Designing a nanobody against ribosomal protein uL24

This site poses a problem of mixed chemistry: a tryptophan and several small hydrophobic side chains lie among charged residues and exposed backbone. A binder has to cover the nonpolar surface while leaving the neighbouring polar groups with partners or access to water. The target is large ribosomal subunit protein uL24 from Myxococcota, and the binder is a nanobody. However plausible they look, the structures and binding effects described here are computed, not measured.

Target sequence: MMGQRLKKDDMVVVIAGRDKGAQGRVLKVMKDRERVLVEGINVVRRHTSPTPQNPEGGIIEKELPVHVSNVMIWDDSAETRTRVRYETDDEGQKTRVTVKGGKSLD

Starting nanobody: QVQLQESGGGLVQAGGSLRLSCAASGTSVSENSSGWYRQAPGKEREFVATITPGGSTNYADSVKGRFTISRDNAKNTVYLQMNSLKPEDTAVYYCAVLDLERDFKMYWGQGTQVTVSS

Predicted structure:
């Protein structure tokens, strides 16, 4: 079980692709597909058919997954992107710490 | 040397509008992410809006539908159009640029005061 680098509620920044430079909070981690959902990132518009509750139909916005390699943790204290390293606490549990600012993420 | 100069702040009545400008030098608004943040007295600085090189925008929930971020690449300037202003929008507004080309660090302007009277 290696590299639980990203977790729900982490702040991240996109480092490559069309959304490079966008920041957002992780909504969901999809470990089996190496993907994450990030609030406000990779948003698409989906056309919906009219229904009795919404007779106009409409357009909804939905985040699509992005590959984990395209995001890095955002360290608010250092105001930059960072890698993550691991420290072992007194109980033998690994905790995540930002490399750039030394901030505990857990 | 990155320099950001905000302008356009002032005193306005509730329901009014203001347009903030941020002139950048030493960095390109077309190649980097730009944004606006604000800090009210006694509070922490909070996110308002961002725009990426690709044109993607994001807004704080408290300003969605009222504020619009935009940029003019030819003038190397970022704007914040603020409509339907409320007293709770009173704050110092800061322009920021995230340098995506070199260090991925935030650079800040000095801020401009916006005061919304009831």
């Amino acid at each position: 079980m290696m590299g639980q680098r990203l977790k729900k509620d982490d702040m991240v920044v996109v480092i490559a692709g069309r959304d490079k430079g966008a920041q957002g909070r992780v909504l969901k981690v999809m470990k089996d597909r190496e993907r994450v959902l990030v609030e406000g990132i990779n948003v698409v518009r989906r056309h919906t058919s009219p229904t009795p509750q919404n007779p106009e139909g409409g357009i909804i916005e939905k985040e699509l997954p992005v590959h984990v390699s395209n995001v890095m943790i955002w360290d608010d204290s250092a105001e930059t992107r960072t890698r993550v390293r691991y420290e072992t606490d007194d109980e033998g549990q690994k905790t995540r710490v930002t490399v750039k600012g030394g901030k505990s993420l857990d | 040397q990155v320099q950001l100069q905000e302008s356009g702040g002032g005193l306005v009545q509730a329901g009014g509008s203001l347009r903030l400008s941020c002139a950048a030098s030493g960095t390109s608004v077309s190649e980097n992410s730009s944004g606006w943040y604000r800090q009210a007295p006694g509070k922490e600085r909070e996110f308002v809006a961002t725009i990426t090189p690709g044109g993607s925008t994001n807004y704080a929930d408290s300003v969605k539908g009222r504020f619009t971020i935009s940029r003019d690449n030819a003038k190397n300037t970022v704007y914040l159009q603020m409509n339907s202003l409320k007293p709770e929008d009173t704050a110092v507004y800061y322009c920021a640029v995230l340098d995506l080309e070199r260090d991925f660090k935030m650079y800040w302007g000095q801020g401009t005061q916006v005061t919304v009277s009831s």

Numbering runs sequentially along each chain and follows no antibody scheme. In the binder's CDR3, L98 rests on target W74, and L100 on target K20 and G21. Binder F104 covers target V13, I15, K20 and R81 and makes a backbone hydrogen bond to T80. Binder M106 lies against target W74 and E79 and pairs with the E79 backbone. Framework residues R45 and W108 also engage target E79. From the other binder loops, S33 hydrogen-bonds to the backbone of target G21, T52 touches target A22, and S56 hydrogen-bonds to target D19. This design is the first running best.

Incorporating T52->V and F104->L is predicted to reduce affinity sharply. The candidate has no reliable bound structure. Leucine may be too small to span the target's V13 and I15 patch as the phenyl ring does, but this candidate cannot separate the two changes.

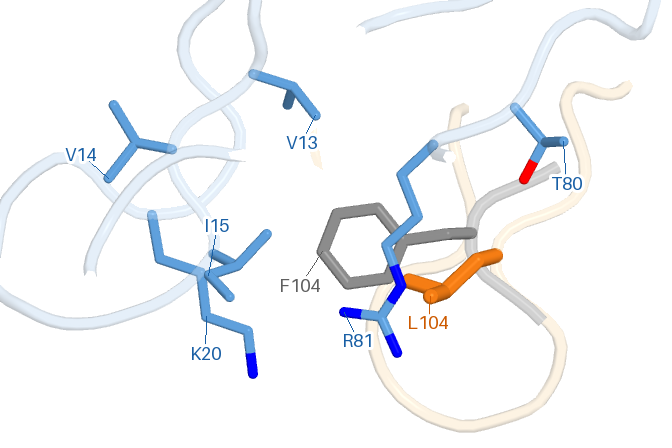
F104->L is overlaid on the earlier pose near target V13, I15, K20 and R81, with the old side chain gray, the new one orange and target residues blue. The close-ups each come from a single predicted structure, whose polar contacts are dashed; the discussion ignores those that don't recur across predictions.

With T52->H and L98->F, the variant's predicted engagement with the target fades badly. It cannot be placed with confidence. Both changes introduce rings, which could crowd target A22 and W74 respectively, and either might be responsible.

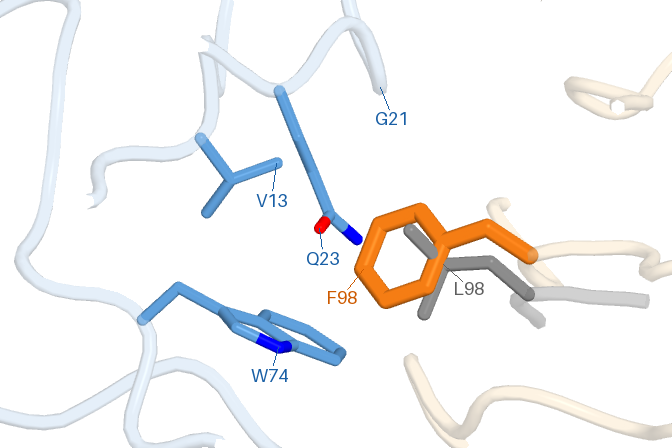
L98->F is shown with target V13, G21, Q23 and W74.

A single change is made to the binder: T52->I. The predicted outcome for binding is an improvement. Threonine touches only target A22, whereas isoleucine also reaches D19, so the extra nonpolar surface probably fills this spot better. The gain comes despite the loss of two polar links, from binder R45 to target E79 and from binder S56 to target D19. I52 is carried forward.

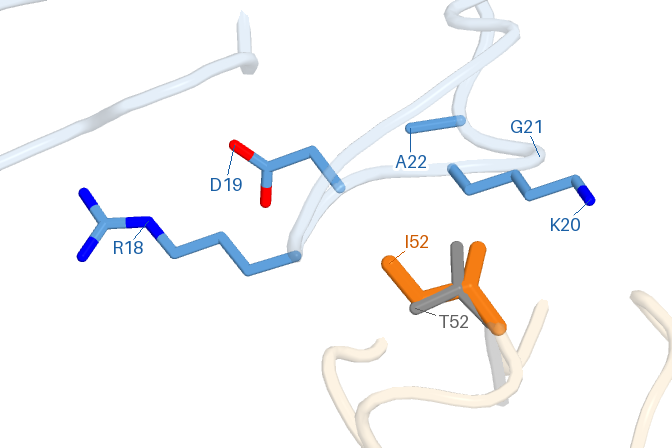
T52->I is shown beside the target stretch from R18 to A22.

Our model suggests that F104->D with M106->W severely hinders recognition of the target. No dependable complex emerges. Aspartate would bring a charge onto target V13 and I15, and tryptophan may not fit where methionine lies against target W74 and E79.

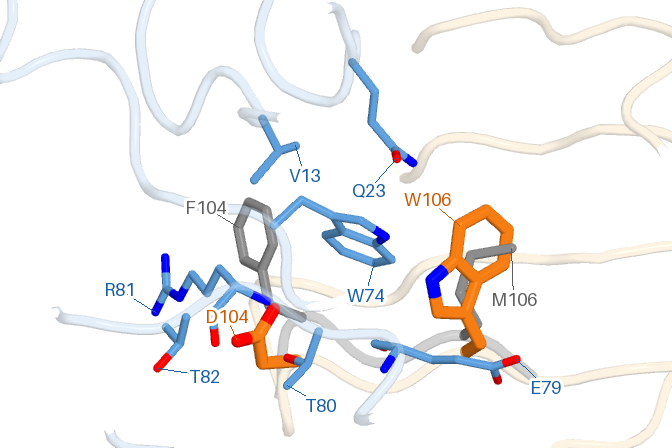
F104->D and M106->W are overlaid on the earlier pose near target V13, W74, E79 and R81.

If M106->R goes ahead, the running best is expected to be outperformed. Arginine keeps methionine's contacts with target W74 and E79, including the backbone pairing, and adds a salt bridge to E79 and a hydrogen bond to target Q23. A long aliphatic stem with a positive tip appears well suited to an aromatic ring beside an acid. The running best now carries I52 and R106.

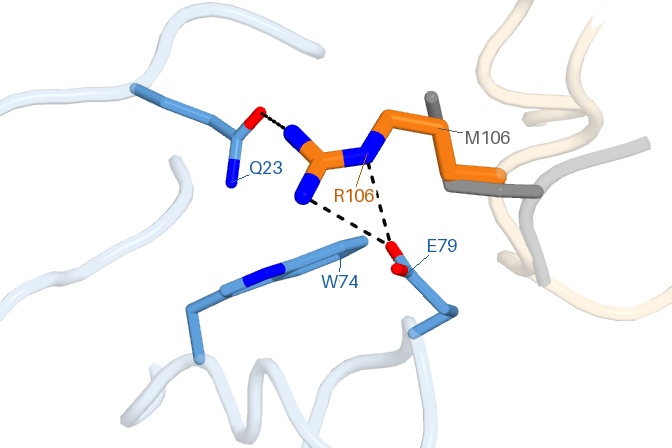
M106->R is shown with target Q23, W74 and E79.

Incorporating N58->S is predicted to leave affinity about the same. The asparagine only grazes target Q23 and G40, and serine makes no lasting contact, so there seems little to lose. N58 stays.

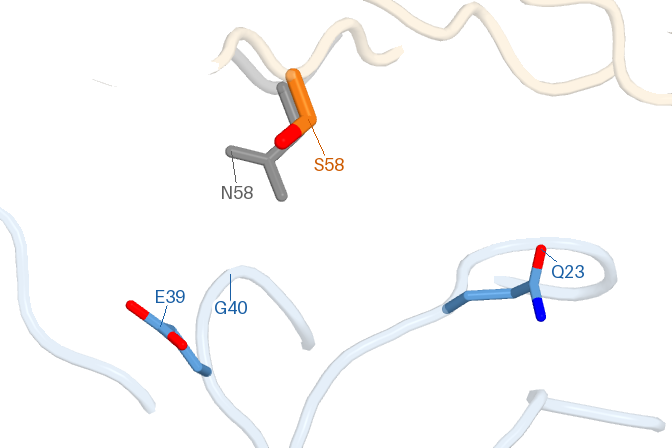
N58->S is shown near target Q23, E39 and G40.

The L100->I variant's modelled engagement remains steady. Isoleucine keeps the contact with target K20 but gives up G21. Meanwhile binder L98 picks up G21 and binder F104 gains contact with K20, which may compensate. The running best keeps L100.

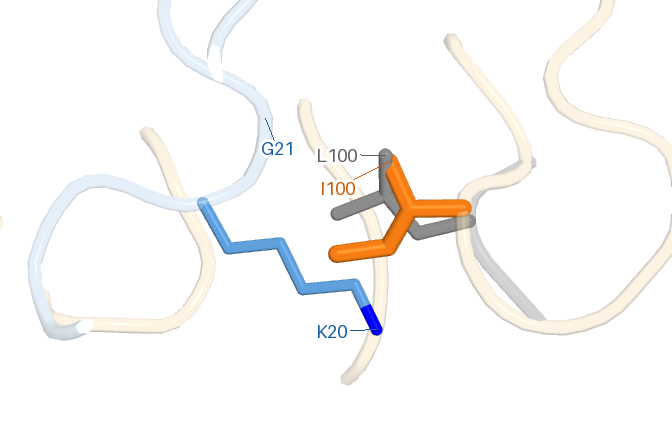
L100->I is shown with target K20 and G21.

The next change is R106->F, and the computed outcome is a steep decline in binding. The candidate finds no convincing position on the target. A phenyl ring could in principle lie against target W74, but it cannot replace arginine's polar links to target E79 and Q23.

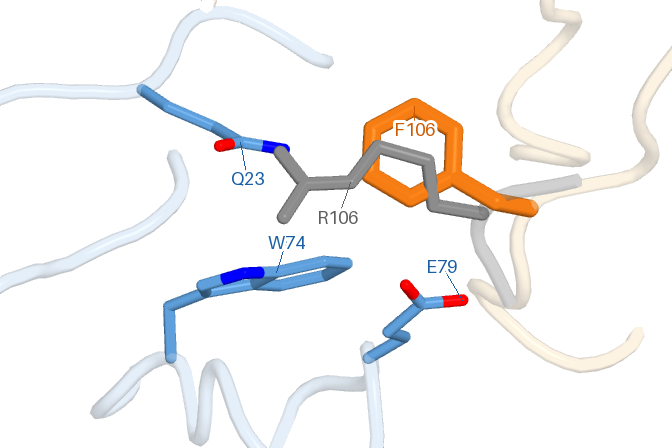
R106->F is shown with target Q23, W74 and E79.

Our model suggests that K105->H greatly hinders recognition. The bound arrangement becomes uncertain, although the lysine only brushes target A78, E79 and T80. These contacts do not explain the loss.

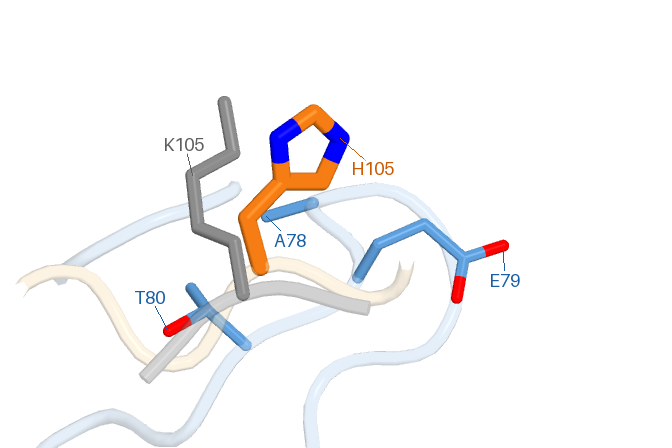
K105->H is overlaid on the earlier pose near target A78, E79 and T80.

If K105->G goes ahead, the running best is expected to remain by far the better binder. Again there is no trustworthy complex. Since both histidine and glycine fare poorly, lysine may help shape the loop between binder F104 and R106, or its charge may matter near target E79.

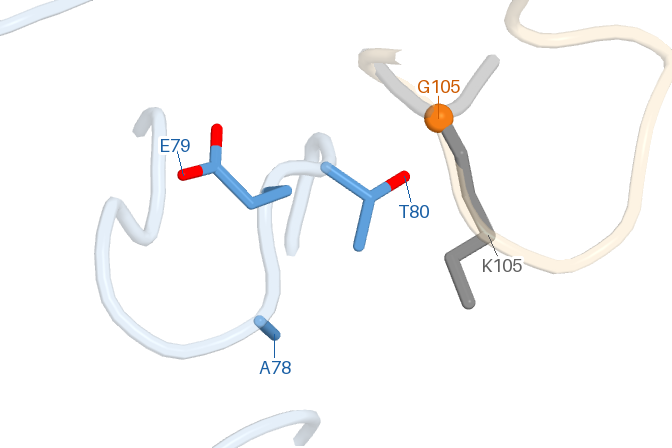
K105->G is overlaid on the earlier pose beside target A78, E79 and T80.

Incorporating L98->S and L100->R is predicted to cut affinity heavily, and it leaves the binding mode unresolved. Serine offers target W74 little nonpolar surface, while arginine would put a positive charge beside target K20. Either or both could account for the result.

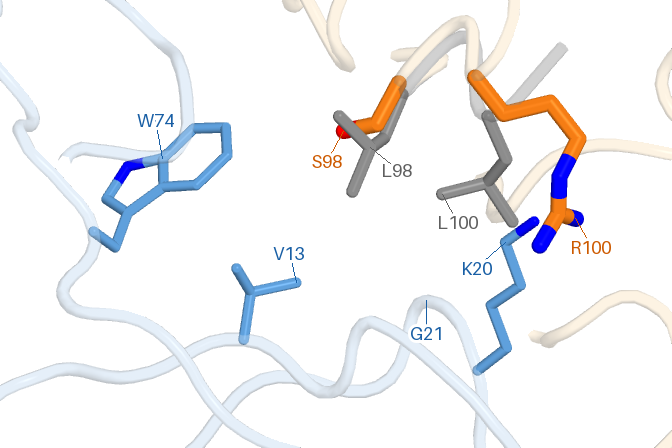
L98->S and L100->R are overlaid on the earlier pose near target V13, K20, G21 and W74.

The L100->H variant's engagement is predicted to fade. Histidine still lies against target K20 and G21, but its neighbours rearrange. Binder F104 loses its backbone hydrogen bond to target T80, while binder D103 gains one, along with a salt bridge to target R81. Binder L98 also reaches target Q23. The more polar ring may shift the loop, and added contacts need not mean a better design.

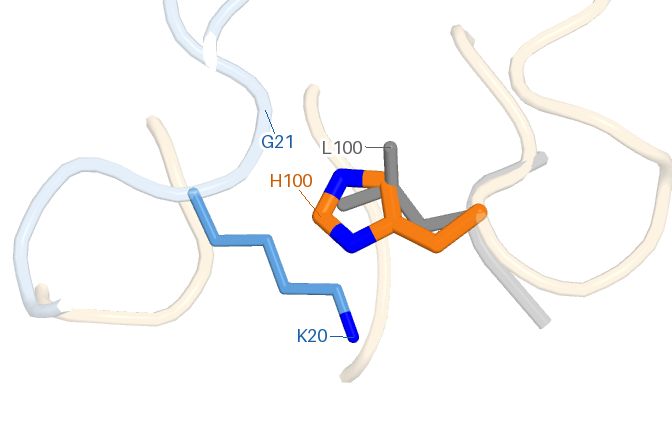
L100->H is shown with target K20 and G21.

Another change is made here: L100->G. The predicted outcome is a large decline. Glycine scarcely reaches target K20. Binder S33 loses its bond to target G21, and binder F104 loses its hold on target V13 and T80. New contacts form from binder E31 and P53 to target K20 and from binder G54 to target R18, suggesting that the nanobody settles differently without leucine as a support.

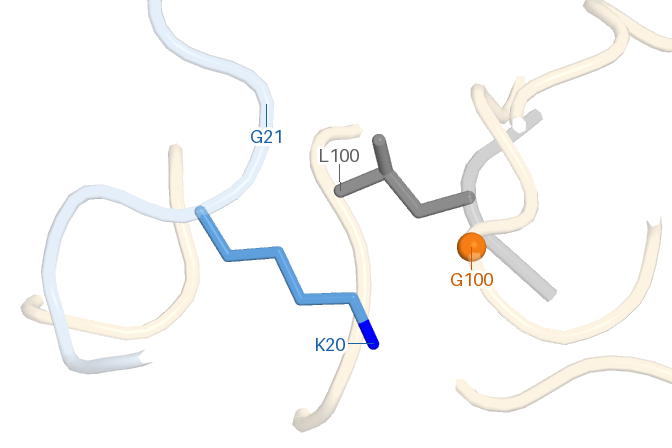
L100->G is shown beside target K20 and G21.

Our model suggests that F104->T with R106->I strongly hinders recognition. No clear bound structure results. These shorter, branched side chains would give up both the aromatic cover over target V13 and I15 and the salt bridge to target E79, and their separate costs are unknown.

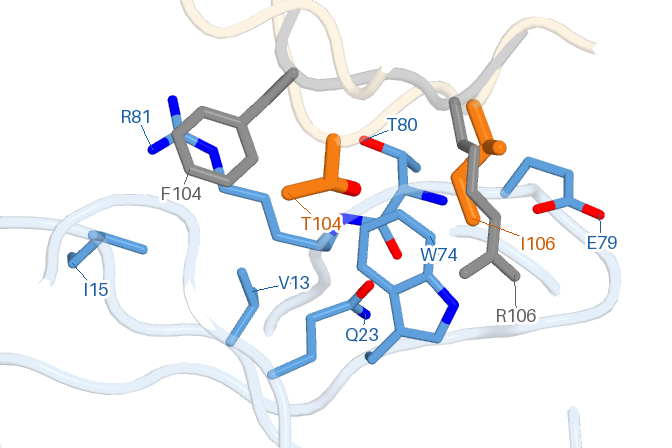
F104->T and R106->I are overlaid on the earlier pose near target V13, I15, W74 and E79.

If L98->N and R106->K go ahead, the running best is predicted to stay well ahead as a binder. This candidate also lacks a reliable placement. Lysine keeps the charge but not arginine's flat hydrogen-bonding tip, and asparagine puts a polar amide by target W74. The pair does not tell us whether lysine alone would serve.

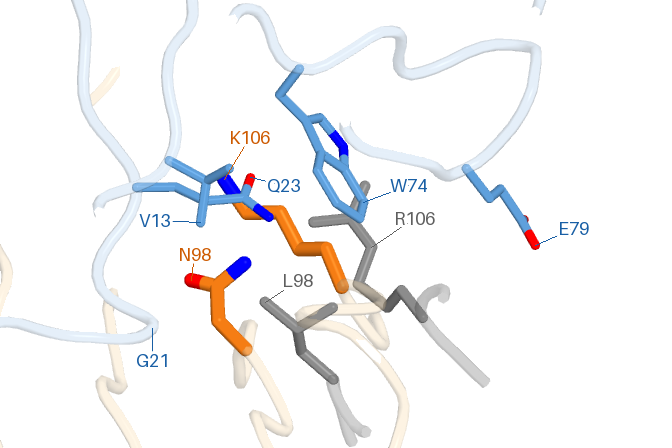
L98->N and R106->K are shown with target Q23, W74 and E79.

Incorporating L100->Y is expected to lower affinity greatly. With no credible complex to inspect, we can only infer that tyrosine is too bulky for leucine's place against target K20 and G21. That would agree with the milder setback from the smaller histidine ring.

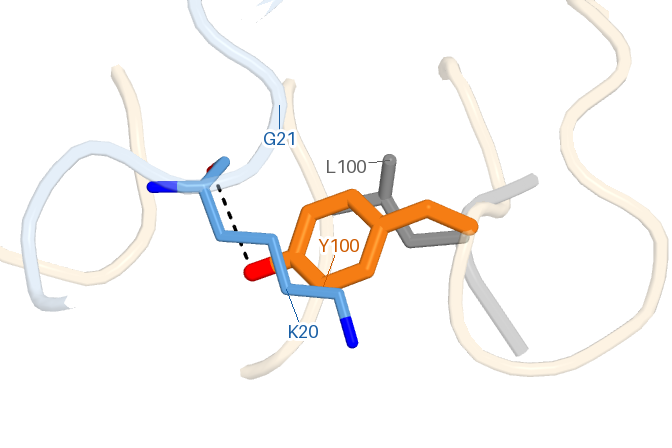
L100->Y is shown with target K20 and G21.

The I52->V variant's computed engagement holds steady. Valine keeps target A22 and lets go of D19, while binder L98 gains contact with target G21. Isoleucine's earlier advantage over threonine may therefore owe more to nonpolar character than to reach. The result also points to F104->L as the likelier problem in the first candidate, though the background differs. I52 stays.

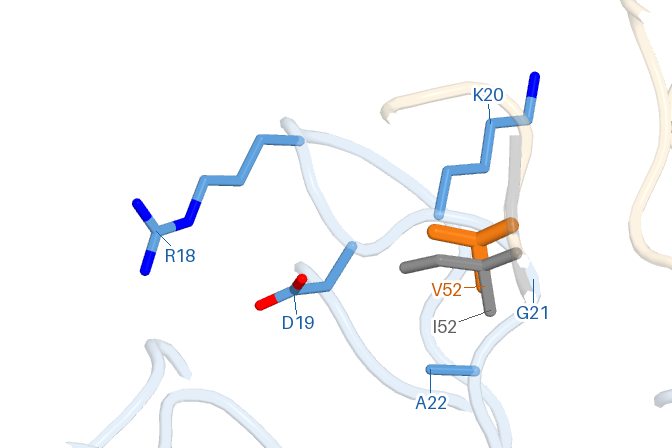
I52->V is shown beside the target stretch from R18 to A22.

The binder next receives R106->S, and the modelled outcome is a severe decline in binding. Its position on the target is uncertain. Serine is short and uncharged, so it presumably forfeits both the contact with target W74 and the salt bridge to target E79.

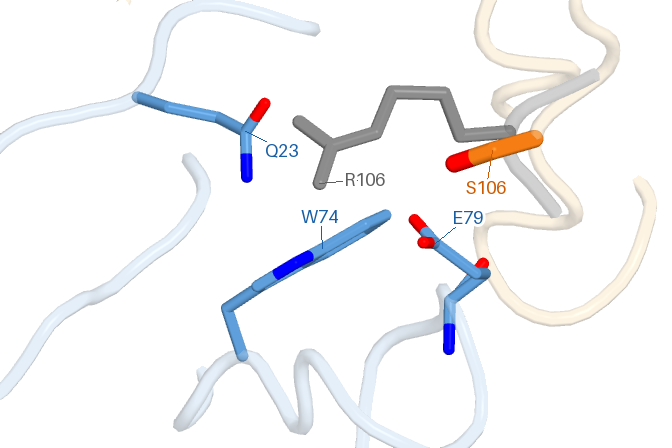
R106->S is overlaid on the earlier pose near target Q23, W74 and E79.

Our model suggests that S56->R with L98->I enhances recognition of the target. Binder S56 has no stable contact in the running best, whereas arginine forms a salt bridge with target D19 and a hydrogen bond to the backbone of target G40. Isoleucine rests on target W74 as leucine does, and binder D103 gains a backbone hydrogen bond to target T80. The new salt bridge is an attractive explanation, but neither change is tested alone. Both are carried forward.

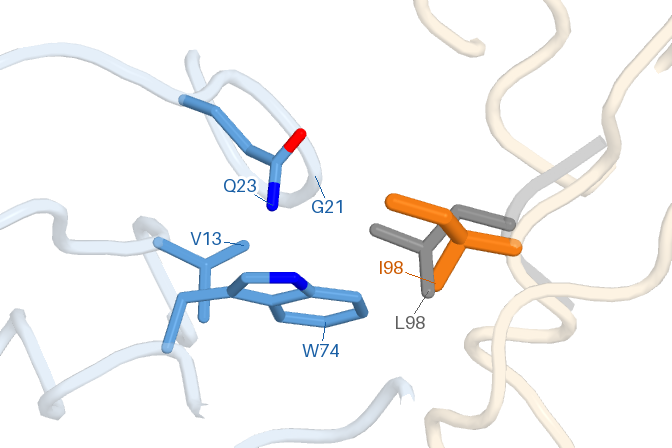
L98->I is shown with target V13, G21, Q23 and W74.

The best design overall combines T52->I, S56->R, L98->I and M106->R. It is predicted to bind far better than the starting nanobody, and its interface is modelled with confidence, although the hydrogen bond from binder R106 to target Q23 no longer appears.

Final nanobody: QVQLQESGGGLVQAGGSLRLSCAASGTSVSENSSGWYRQAPGKEREFVATIIPGGRTNYADSVKGRFTISRDNAKNTVYLQMNSLKPEDTAVYYCAVIDLERDFKRYWGQGTQVTVSS

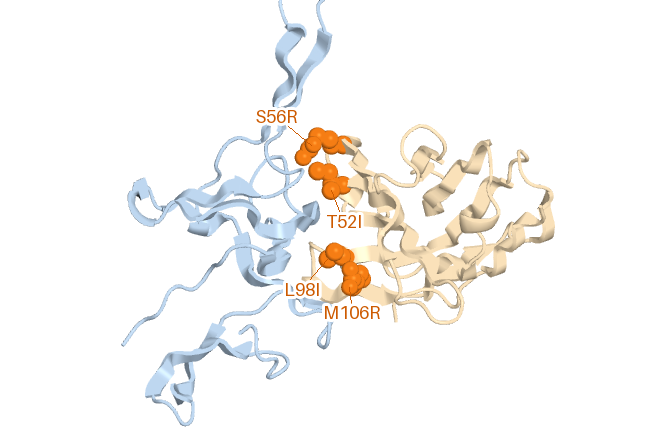
The final complex shows the target in pale blue and the binder in pale orange, with side chains that differ from the start as orange spheres.

For this target, the predictions favor a hydrophobic CDR3 surface with arginines reaching to the nearby acids. Binder F104 covers target V13 and I15, leucine or isoleucine at 98 meets target W74, and either of the same two at 100 lies along target K20. Arginine at 106 serves target W74 and E79 together. In CDR2, the predictions favor isoleucine or valine at 52 over target A22 and, in company with I98, arginine at 56 facing target D19. Hydrogen bonds from binder S33 to target G21, from binder W108 to target E79, and from the CDR3 backbone to target E79 and T80 complete the interface.

The predictions argue against glycine or rings at binder position 100, phenylalanine or serine at 106, and histidine or glycine in place of K105, despite that lysine's marginal contacts. Replacing F104 or making position 98 polar also looks risky, though the evidence there comes only from paired changes.